Side-chain substitutions in a minibinder against an actinomycete amidase family protein

The target was an amidase family protein from Actinomycetes, possibly a single domain of it: RDRPPAAPVGGYLAAARDAAPGRLRIGRFTTPMLADEPVHPDCVAAVDRAAALLTTAGHEVVEVPAPLGPAAWPLFETVWYVLALSPLPPEAESRLLPLTRFLRSRGAAVGAGPLMTSLAELQAQVRLGVRRTAGCDLLLCPTLAAPQASVGAFAALDPAEDFDRQRRFSPYCAIFNVTGDPSVSVPVGRTADGMPVGVLLTGRYGEDARLIATAAQLEHLSGGWDHHPAIWRAVGSANVNTTSGVGESSP

The starting design was a 67-residue minibinder: SLFRHHFIYDAKEGVSKQFIMPLEFLDGSKQVFYFVRKNGKEYKLITVYDKDGNVLEERKDNGPFLF

Computed backbone of the complex, before any changes:
């Protein structure tokens, strides 16, 4: 992750608008990475549609194995618990949501030895996954394993079940949060009752502009013309309003 | 949601942030840990938000990803 990103004159918005992303090799997969979870047919269909649109645009879309599989979950889980231990004043603990307290309690129980082993093994698995997809410029997978649940669908569960359900619902993108590879969710499909279904494009570390350009291209081809991302609407005037893949949790 | 990717890209500043872990509070506020890339450098950022998403505090951290 030491490679500096390319920063063209006029910023990434100008690059996305004026430079086609070129002909890319895009590796698609639907196998979940953080859970052994059946993938809803609408999510698979959205990936199929995205692949067809990207092929029409001149890209090569090929099936690849997922870069990681569910066997990596115990390693990822250990690291995830410890990440919840970001420092807080002692008086703040009683003010945390139950799920947050649960994660911190689990993290506090992780010994240094097991943590170091889990990090080393996770990094090794990530390196193997990178090698398995090294021939691809981008990856394409579902954003979620099922169409988006209603707000609060998991709120009534005990924290362990809440955590388990969230990982099974969204078993793809959290690994990229850890690896640092940029990812963008693009709405491409719909359920029978009209709910949007997204796909996830993931780029290489430091190649953010090419990812954003390809995501914008896909969104345009999918018929999202009237709902451009901020970079698309800022025609010729790049600014700080550009956002991609952040629709769920941007503060 | 703990398992949603959060990627913020600021074209003017050449900055990308990756959301890693929210610590959520009963009052709707939260503390969020980010990996940030700017000008080829990577650092950690901790941002505290109120319930409405306004930034209350923000600090860089040069330590390991865990604090």
């Amino acid at each position: 992750r030491d490679r500096p990103p390319a920063a063209p004159v006029g910023g990434y918005l100008a690059a996305a608008r004026d430079a086609a992303p070129g002909r890319l090799r895009i590796g698609r997969f639907t196998t979940p990475m953080l859970a052994d979870e059946p993938v809803h047919p609408d999510c698979v269909a959205a990936v199929d549609r995205a692949a067809a649109l990207l092929t029409t645009a001149g890209h090569e879309v090929v099936e690849v194995p997922a870069p990681l599989g569910p066997a990596a979950w115990p390693l990822f889980e250990t690291v995830w618990y410890v990440l919840a231990l970001s420092p807080l004043p002692p008086e703040a603990e009683s003010r945390l949501l139950p799920l947050t307290r649960f994660l911190r309690s689990r993290g506090a129980a992780v010994g240094a030895g097991p943590l170091m082993t889990s990090l080393a093994e996770l990094q090794a698995q990530v390196r193997l996954g990178v090698r398995r997809t090294a021939g691809c410029d981008l990856l394409l997978c579902p954003t979620l394993a099922a169409p988006q649940a209603s707000v609060g669908a998991f709120a009534a569960l005990d924290p362990a079940e809440d955590f388990d359900r969230q990982r099974r619902f969204s078993p793809y993108c959290a690994i990229f949060n850890v690896t640092g590879d940029p990812s963008v969710s693009v709405p491409v499909g719909r359920t029978a009752d009209g709910m949007p279904v997204g796909v996830l494009l993931t780029g290489r570390y430091g190649e953010d502009a090419r990812l954003i350009a390809t995501a914008a291209q896909l969104e345009h081809l999918s018929g999202g013309w009237d709902h451009h991302p901020a970079i698309w609407r800022a025609v010729g005037s790049a600014n700080v309003n550009t956002t991609s893949g952040v629709g769920e949790s941007s503060p | 949601s703990l398992f949603r990717h959060h990627f913020i890209y600021d074209a003017k500043e050449g900055v990308s942030k990756q959301f890693i872990m929210p610590l959520e509070f009963l009052d709707g506020s939260k503390q969020v840990f980010y990996f940030v890339r700017k000008n080829g450098k990577e650092y950690k950022l901790i941002t505290v938000y109120d319930k409405d998403g306004n930034v209350l505090e923000e600090r860089k951290d040069n330590g390991p990803f865990l604090f």

The site was largely helical, running from target W80–L103 through F163–S183 to Y205 and D208. The binder covered it mainly with its N-terminal loop and first three strands. Every structure and binding outcome described here was computed, and none came from experiment. Below, target residues are labelled as such, and all others belong to the binder.

1. The first design carried L26->M + R37->A. Loop residue L26 lay against target R95 and L97, while R37, on strand 3, contacted target G180 and Y205 and formed a salt bridge with target D208. The modelled interface deteriorated, leaving the starting design as the current lead. M26 kept the leucine's contacts, but A37 had no lasting partner and the binder shifted, making arginine loss the likelier cause.

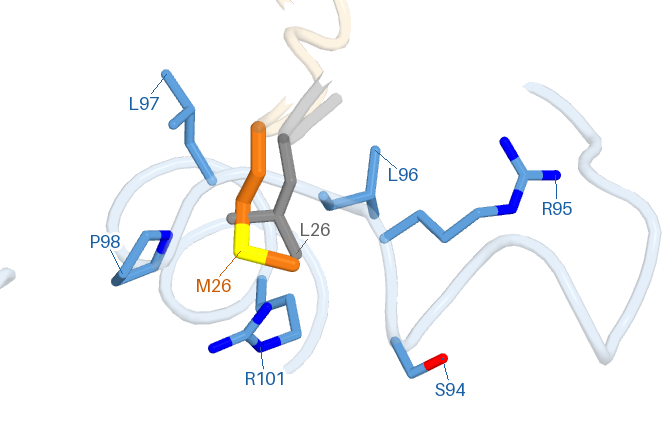
L26->M beside target R95 and L97, with the old side chain gray, the new one orange and target residues blue. In every panel, a dashed line is a polar contact in that particular model; the text follows the consensus of the predictions, so the two can differ.

2. I8->N + R37->Y replaced a strand 1 residue with no stable contact and the arginine paired with target D208. This design underperformed in silico. Y37 met target P4 in an altered pose, and H5 lost its hydrogen bond to target N177. Tyrosine, like alanine, lacks the charge to pair with aspartate, which may explain both results.

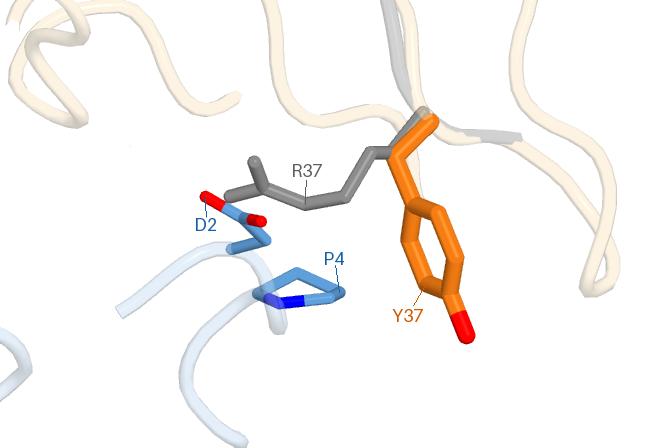
R37->Y near target D2 and P4, with the old binder superposed on the new pose.

3. In D10->E + L66->F, D10 lay off the interface on strand 1, and L66, in the C-terminal loop, rested on target L83. The pair was computed to be unfavorable. F66 additionally reached target V79 and L119, but the binder moved and F3, H5 and H6 lost contacts. The larger ring may have found room at the expense of the N-terminal region.

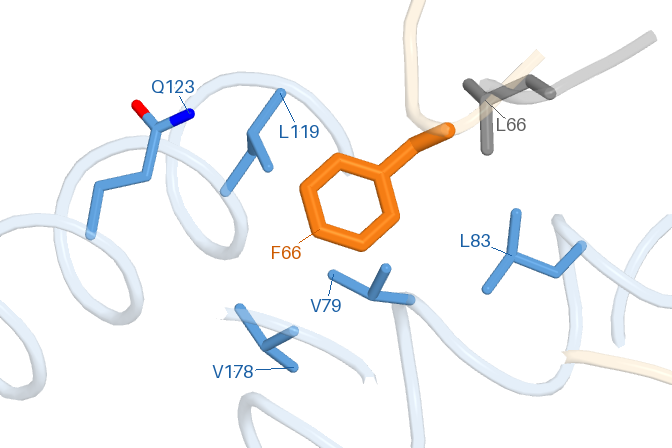
L66->F among target V79, L83 and L119, with the old binder overlaid on the new pose.

4. L2->P altered the N-terminal loop, where leucine touched target L99, L103 and F163 and its backbone bonded to target Q166. The design outperformed the current lead in silico and replaced it. P2 kept those hydrophobic partners, added target W80 and moved its backbone hydrogen bond to that tryptophan. Proline probably suited the aromatic surface and stiffened the loop.

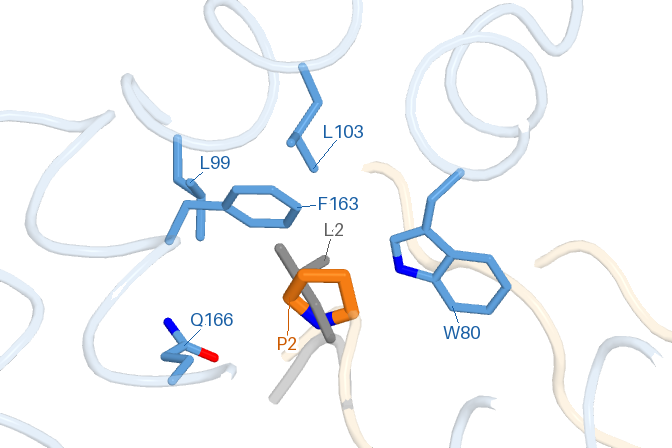
L2->P amid target W80, L99, L103, F163 and Q166.

5. L23->N changed a strand 2 leucine seated against target A84, S86, L88 and T100. The substitution was expected to hurt and was not kept. N23 retained only target L88 and T100, the pose changed, and M21 left target L83. A polar amide was presumably a poor match for this largely nonpolar patch.

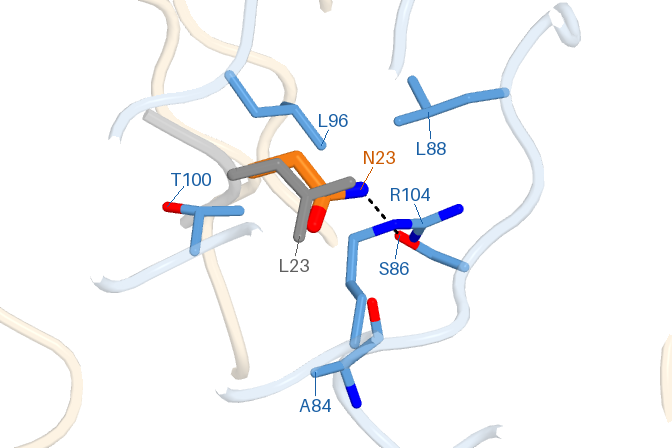
L23->N with target A84, S86, L88 and T100.

6. R4->S removed a loop arginine that lay against target G245, paired with target E248 and bonded through its backbone to target N177. The modelled interface was about as good as before, and the current lead stood. S4 merely grazed target N177 as the binder shifted, suggesting that the salt bridge was dispensable.

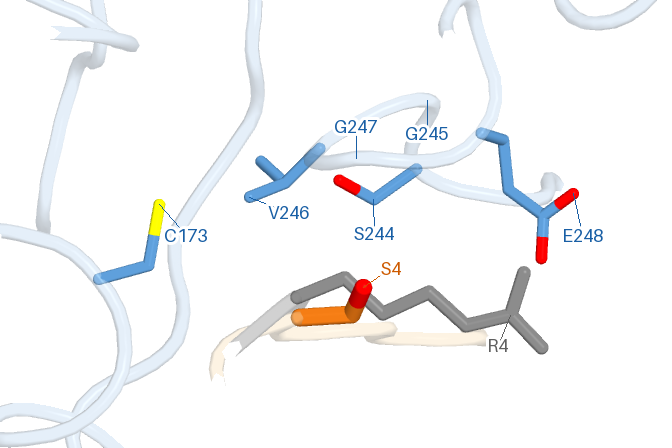
R4->S near target C173, G245 and E248.

7. S16->H + E42->Y replaced residues on strands 2 and 4 that hydrogen-bonded to target D208 and Y205, respectively. In silico, the design underperformed. H16 only brushed target D208, Y42 found no lasting partner, and the binder moved. Bulky rings may have fitted these polar contacts poorly, although neither substitution was tested alone.

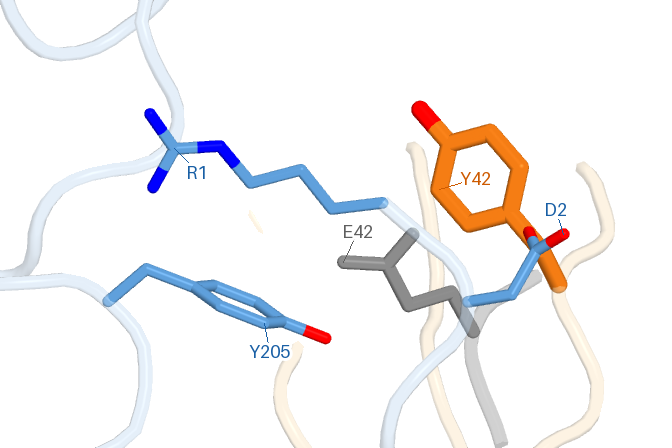
E42->Y with target R1, D2 and Y205.

8. E42->S + F65->M changed the same partner of target Y205 and a loop residue that had no stable contact in the current lead. The pair was computed to be roughly neutral and was not carried forward. S42 still bonded to target Y205 and M65 stayed clear, so that bond apparently needed no negative charge.

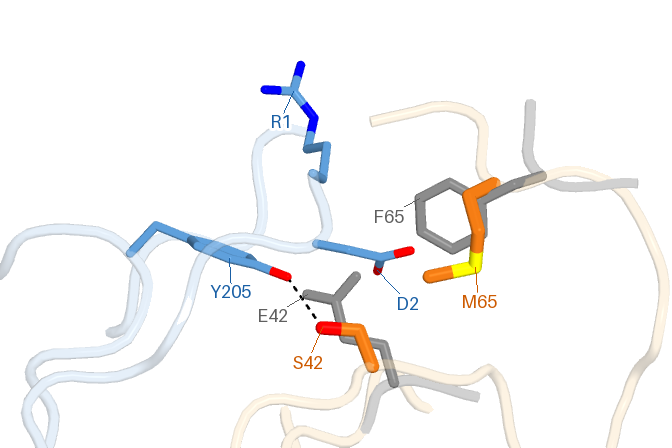
E42->S + F65->M, shown with target R1, D2 and Y205.

9. I8->E introduced a charge where the current lead's isoleucine touched target N239. Predicted binding was essentially unchanged, and the lead was retained. E8 made no persistent contact, while F7 gained target V184. The isoleucine's packing seemed to contribute little.

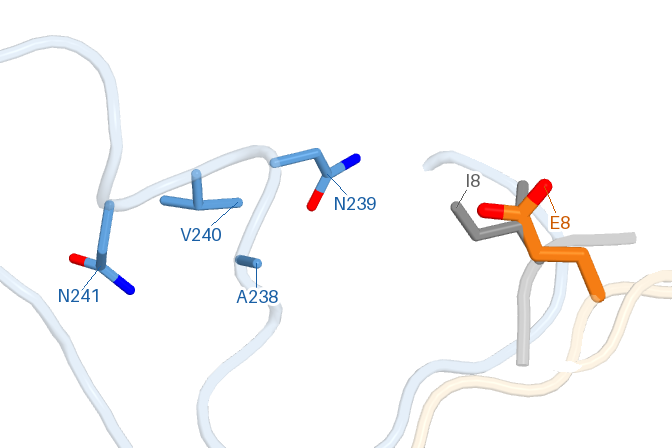
I8->E beside target A238, N239, V240 and N241.

10. E24->K + L66->A involved strand 2, where the E24 backbone bonded to target L97 and T100, and the tail, where L66 skimmed target L119 and Q123. The modelled interface deteriorated sharply. The binder could not be placed reliably, so no new contacts could explain the result. Charge reversal may have disturbed strand 2, but the shorter side chain at position 66 could also have mattered.

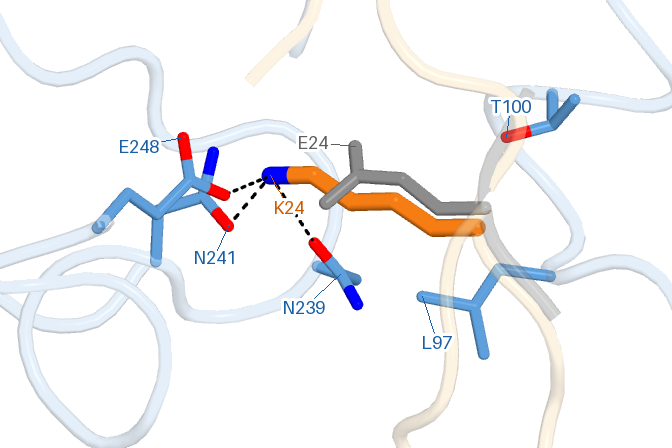
E24->K with target L97, T100, N239, N241 and E248.

11. F19->A + F35->R replaced phenylalanines on strands 2 and 3, the former just reaching target N177 and the latter lacking a steady partner. The modelled interface improved, and this design became the current lead. A19 remained marginal, whereas R35 bonded to the backbone of target V178 and lay against target G180. Arginine is a long hydrogen-bond donor well suited to backbone carbonyls, a plausible benefit, though its effect was not separated from that of A19.

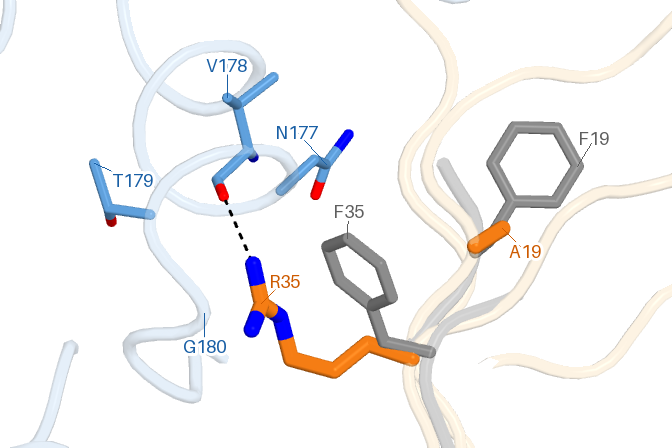
F19->A + F35->R near target N177, V178, T179 and G180.

12. F3->D + R4->L altered the N-terminal loop, where F3 nestled among target W73, F163, Q166, R167 and A174, and R4 now only brushed target N177. The combination was computed to be unfavorable. Neither new residue held a contact, the binder shifted, and S1 and P2 lost interactions. Since serine had been tolerated at position 4, exchanging the packed ring for a carboxylate was the likelier cause.

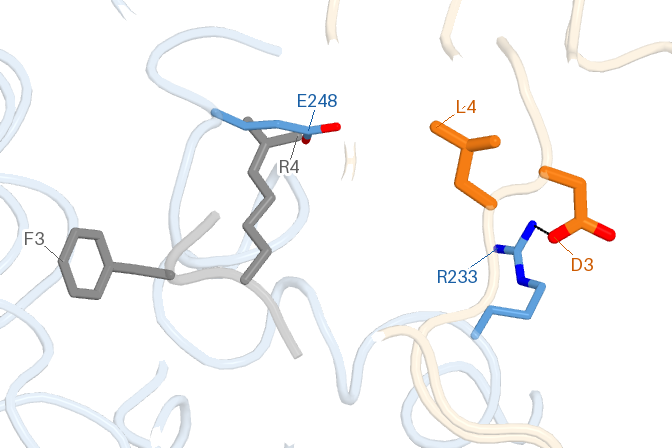
F3->D + R4->L with target R233 and E248, the old binder superposed on the new pose.

13. In I8->E + F33->L, I8 had no stable partner, and F33, on strand 3, lightly touched target L83 and S86. The design outperformed the current lead in silico and succeeded it. E8 lay against target N241 and L33 grazed target S86, while R37 gained target G206 and F67 gained target V126. I8->E alone had been neutral in an earlier lead, so the benefit may have come from the smaller L33 or from the combination.

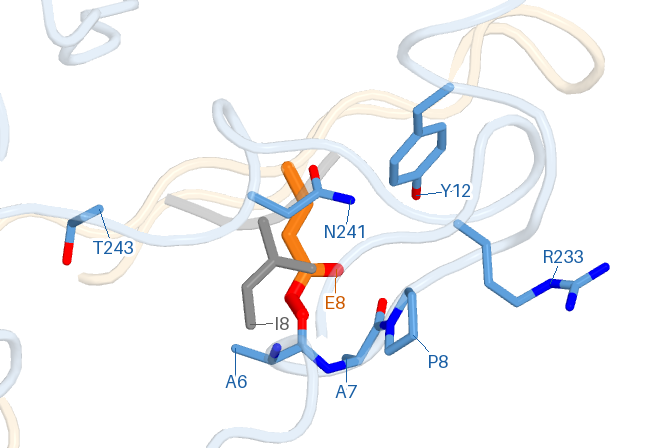
I8->E near target Y12, R233, N241 and T243.

14. E42->D shortened the strand 4 side chain that bonded to target Y205. It was expected neither to help nor to hurt appreciably, and glutamate stayed. D42 scarcely reached the tyrosine, implying that this hydrogen bond was of minor importance.

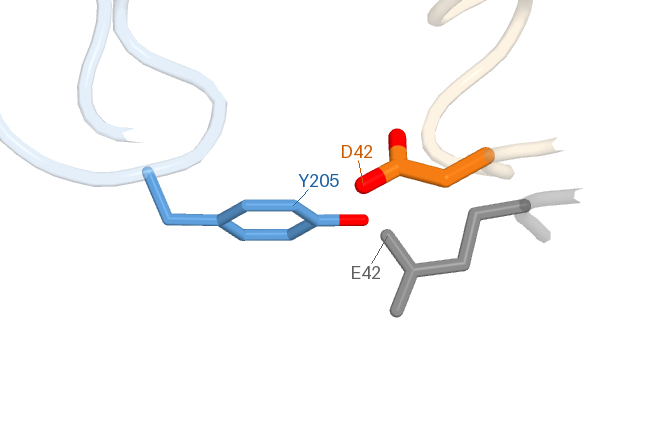
E42->D beside target Y205.

15. I20->N + L33->F replaced a strand 2 isoleucine resting on target L83 and restored phenylalanine where leucine grazed target S86. The modelled interface deteriorated. N20 only skirted target W80, L83 and N177, F33 remained peripheral, and M21 lost target L83 as the pose changed. Weaker hydrophobic packing, the reversal at position 33, or both could have been responsible.

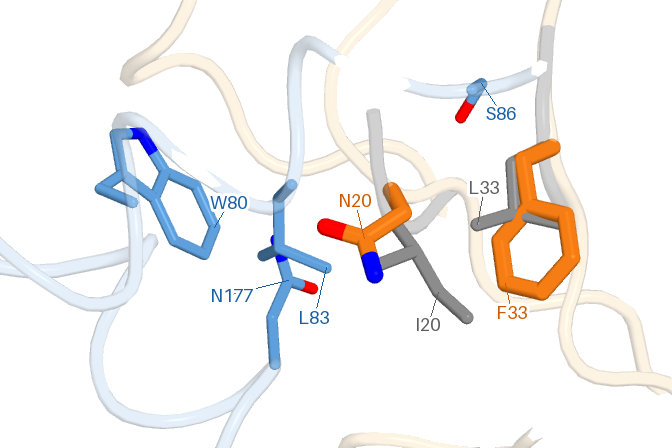
I20->N + L33->F with target W80, L83, S86 and N177.

16. H5->N + L26->E changed two loop residues: H5 contacted target C173, N177 and S183, and L26 lay against target R95 and L97. In silico, the design performed about as well as the current lead and did not replace it. N5 kept target C173 and bonded to target S183. E26 preserved the backbone bond to target R95 and added a salt bridge with target R101. The retained hydrogen bonds probably accounted for the tolerance.

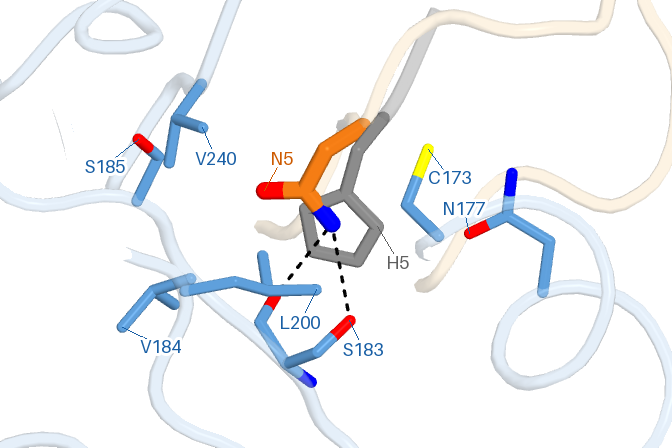
H5->N among target C173, N177, S183 and V184.

The best design overall was design 13, carrying L2->P + I8->E + F19->A + F33->L + F35->R. It far outperformed the starting design in silico, and its interface was predicted with confidence. Its sequence was: SPFRHHFEYDAKEGVSKQAIMPLEFLDGSKQVLYRVRKNGKEYKLITVYDKDGNVLEERKDNGPFLF

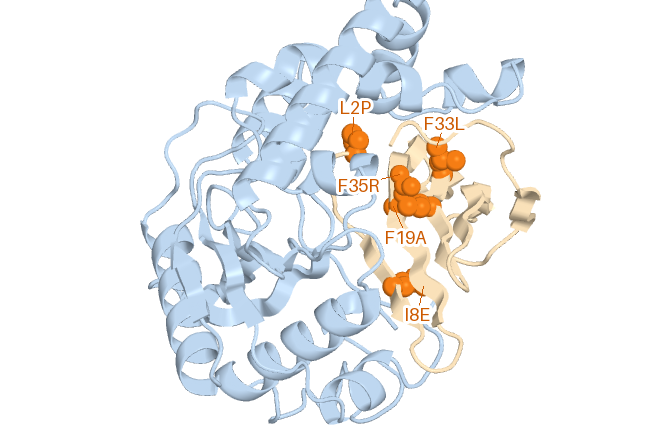
The whole final complex, with the target pale blue, the binder pale orange and the side chains that differ from the start as orange spheres.

The predictions favored hydrophobic packing flanked by polar anchors. In the N-terminal loop, this meant proline at position 2 against target W80 and L103, and an aromatic ring at position 3 beside target F163. On strand 2, it meant nonpolar side chains at positions 20, 21, 23 and 25 over target W80–L96, with the backbone of positions 24 and 26 paired to target L97 and R95. The best design also had arginine at position 37 against target D208, arginine at 35 against the backbone of target V178, and leucine at 33 and 66. Of these preferences, only those at positions 2 and 23 were isolated by single substitutions.

Positions 4, 5, 8, 26, 42 and 65 accepted at least some replacements with little predicted change. The predictions argued against polar residues at positions 3, 20 and 23, loss of the charge at 37, and rings at 16 and 42 together. Least favored of all was lysine at 24 combined with alanine at 66.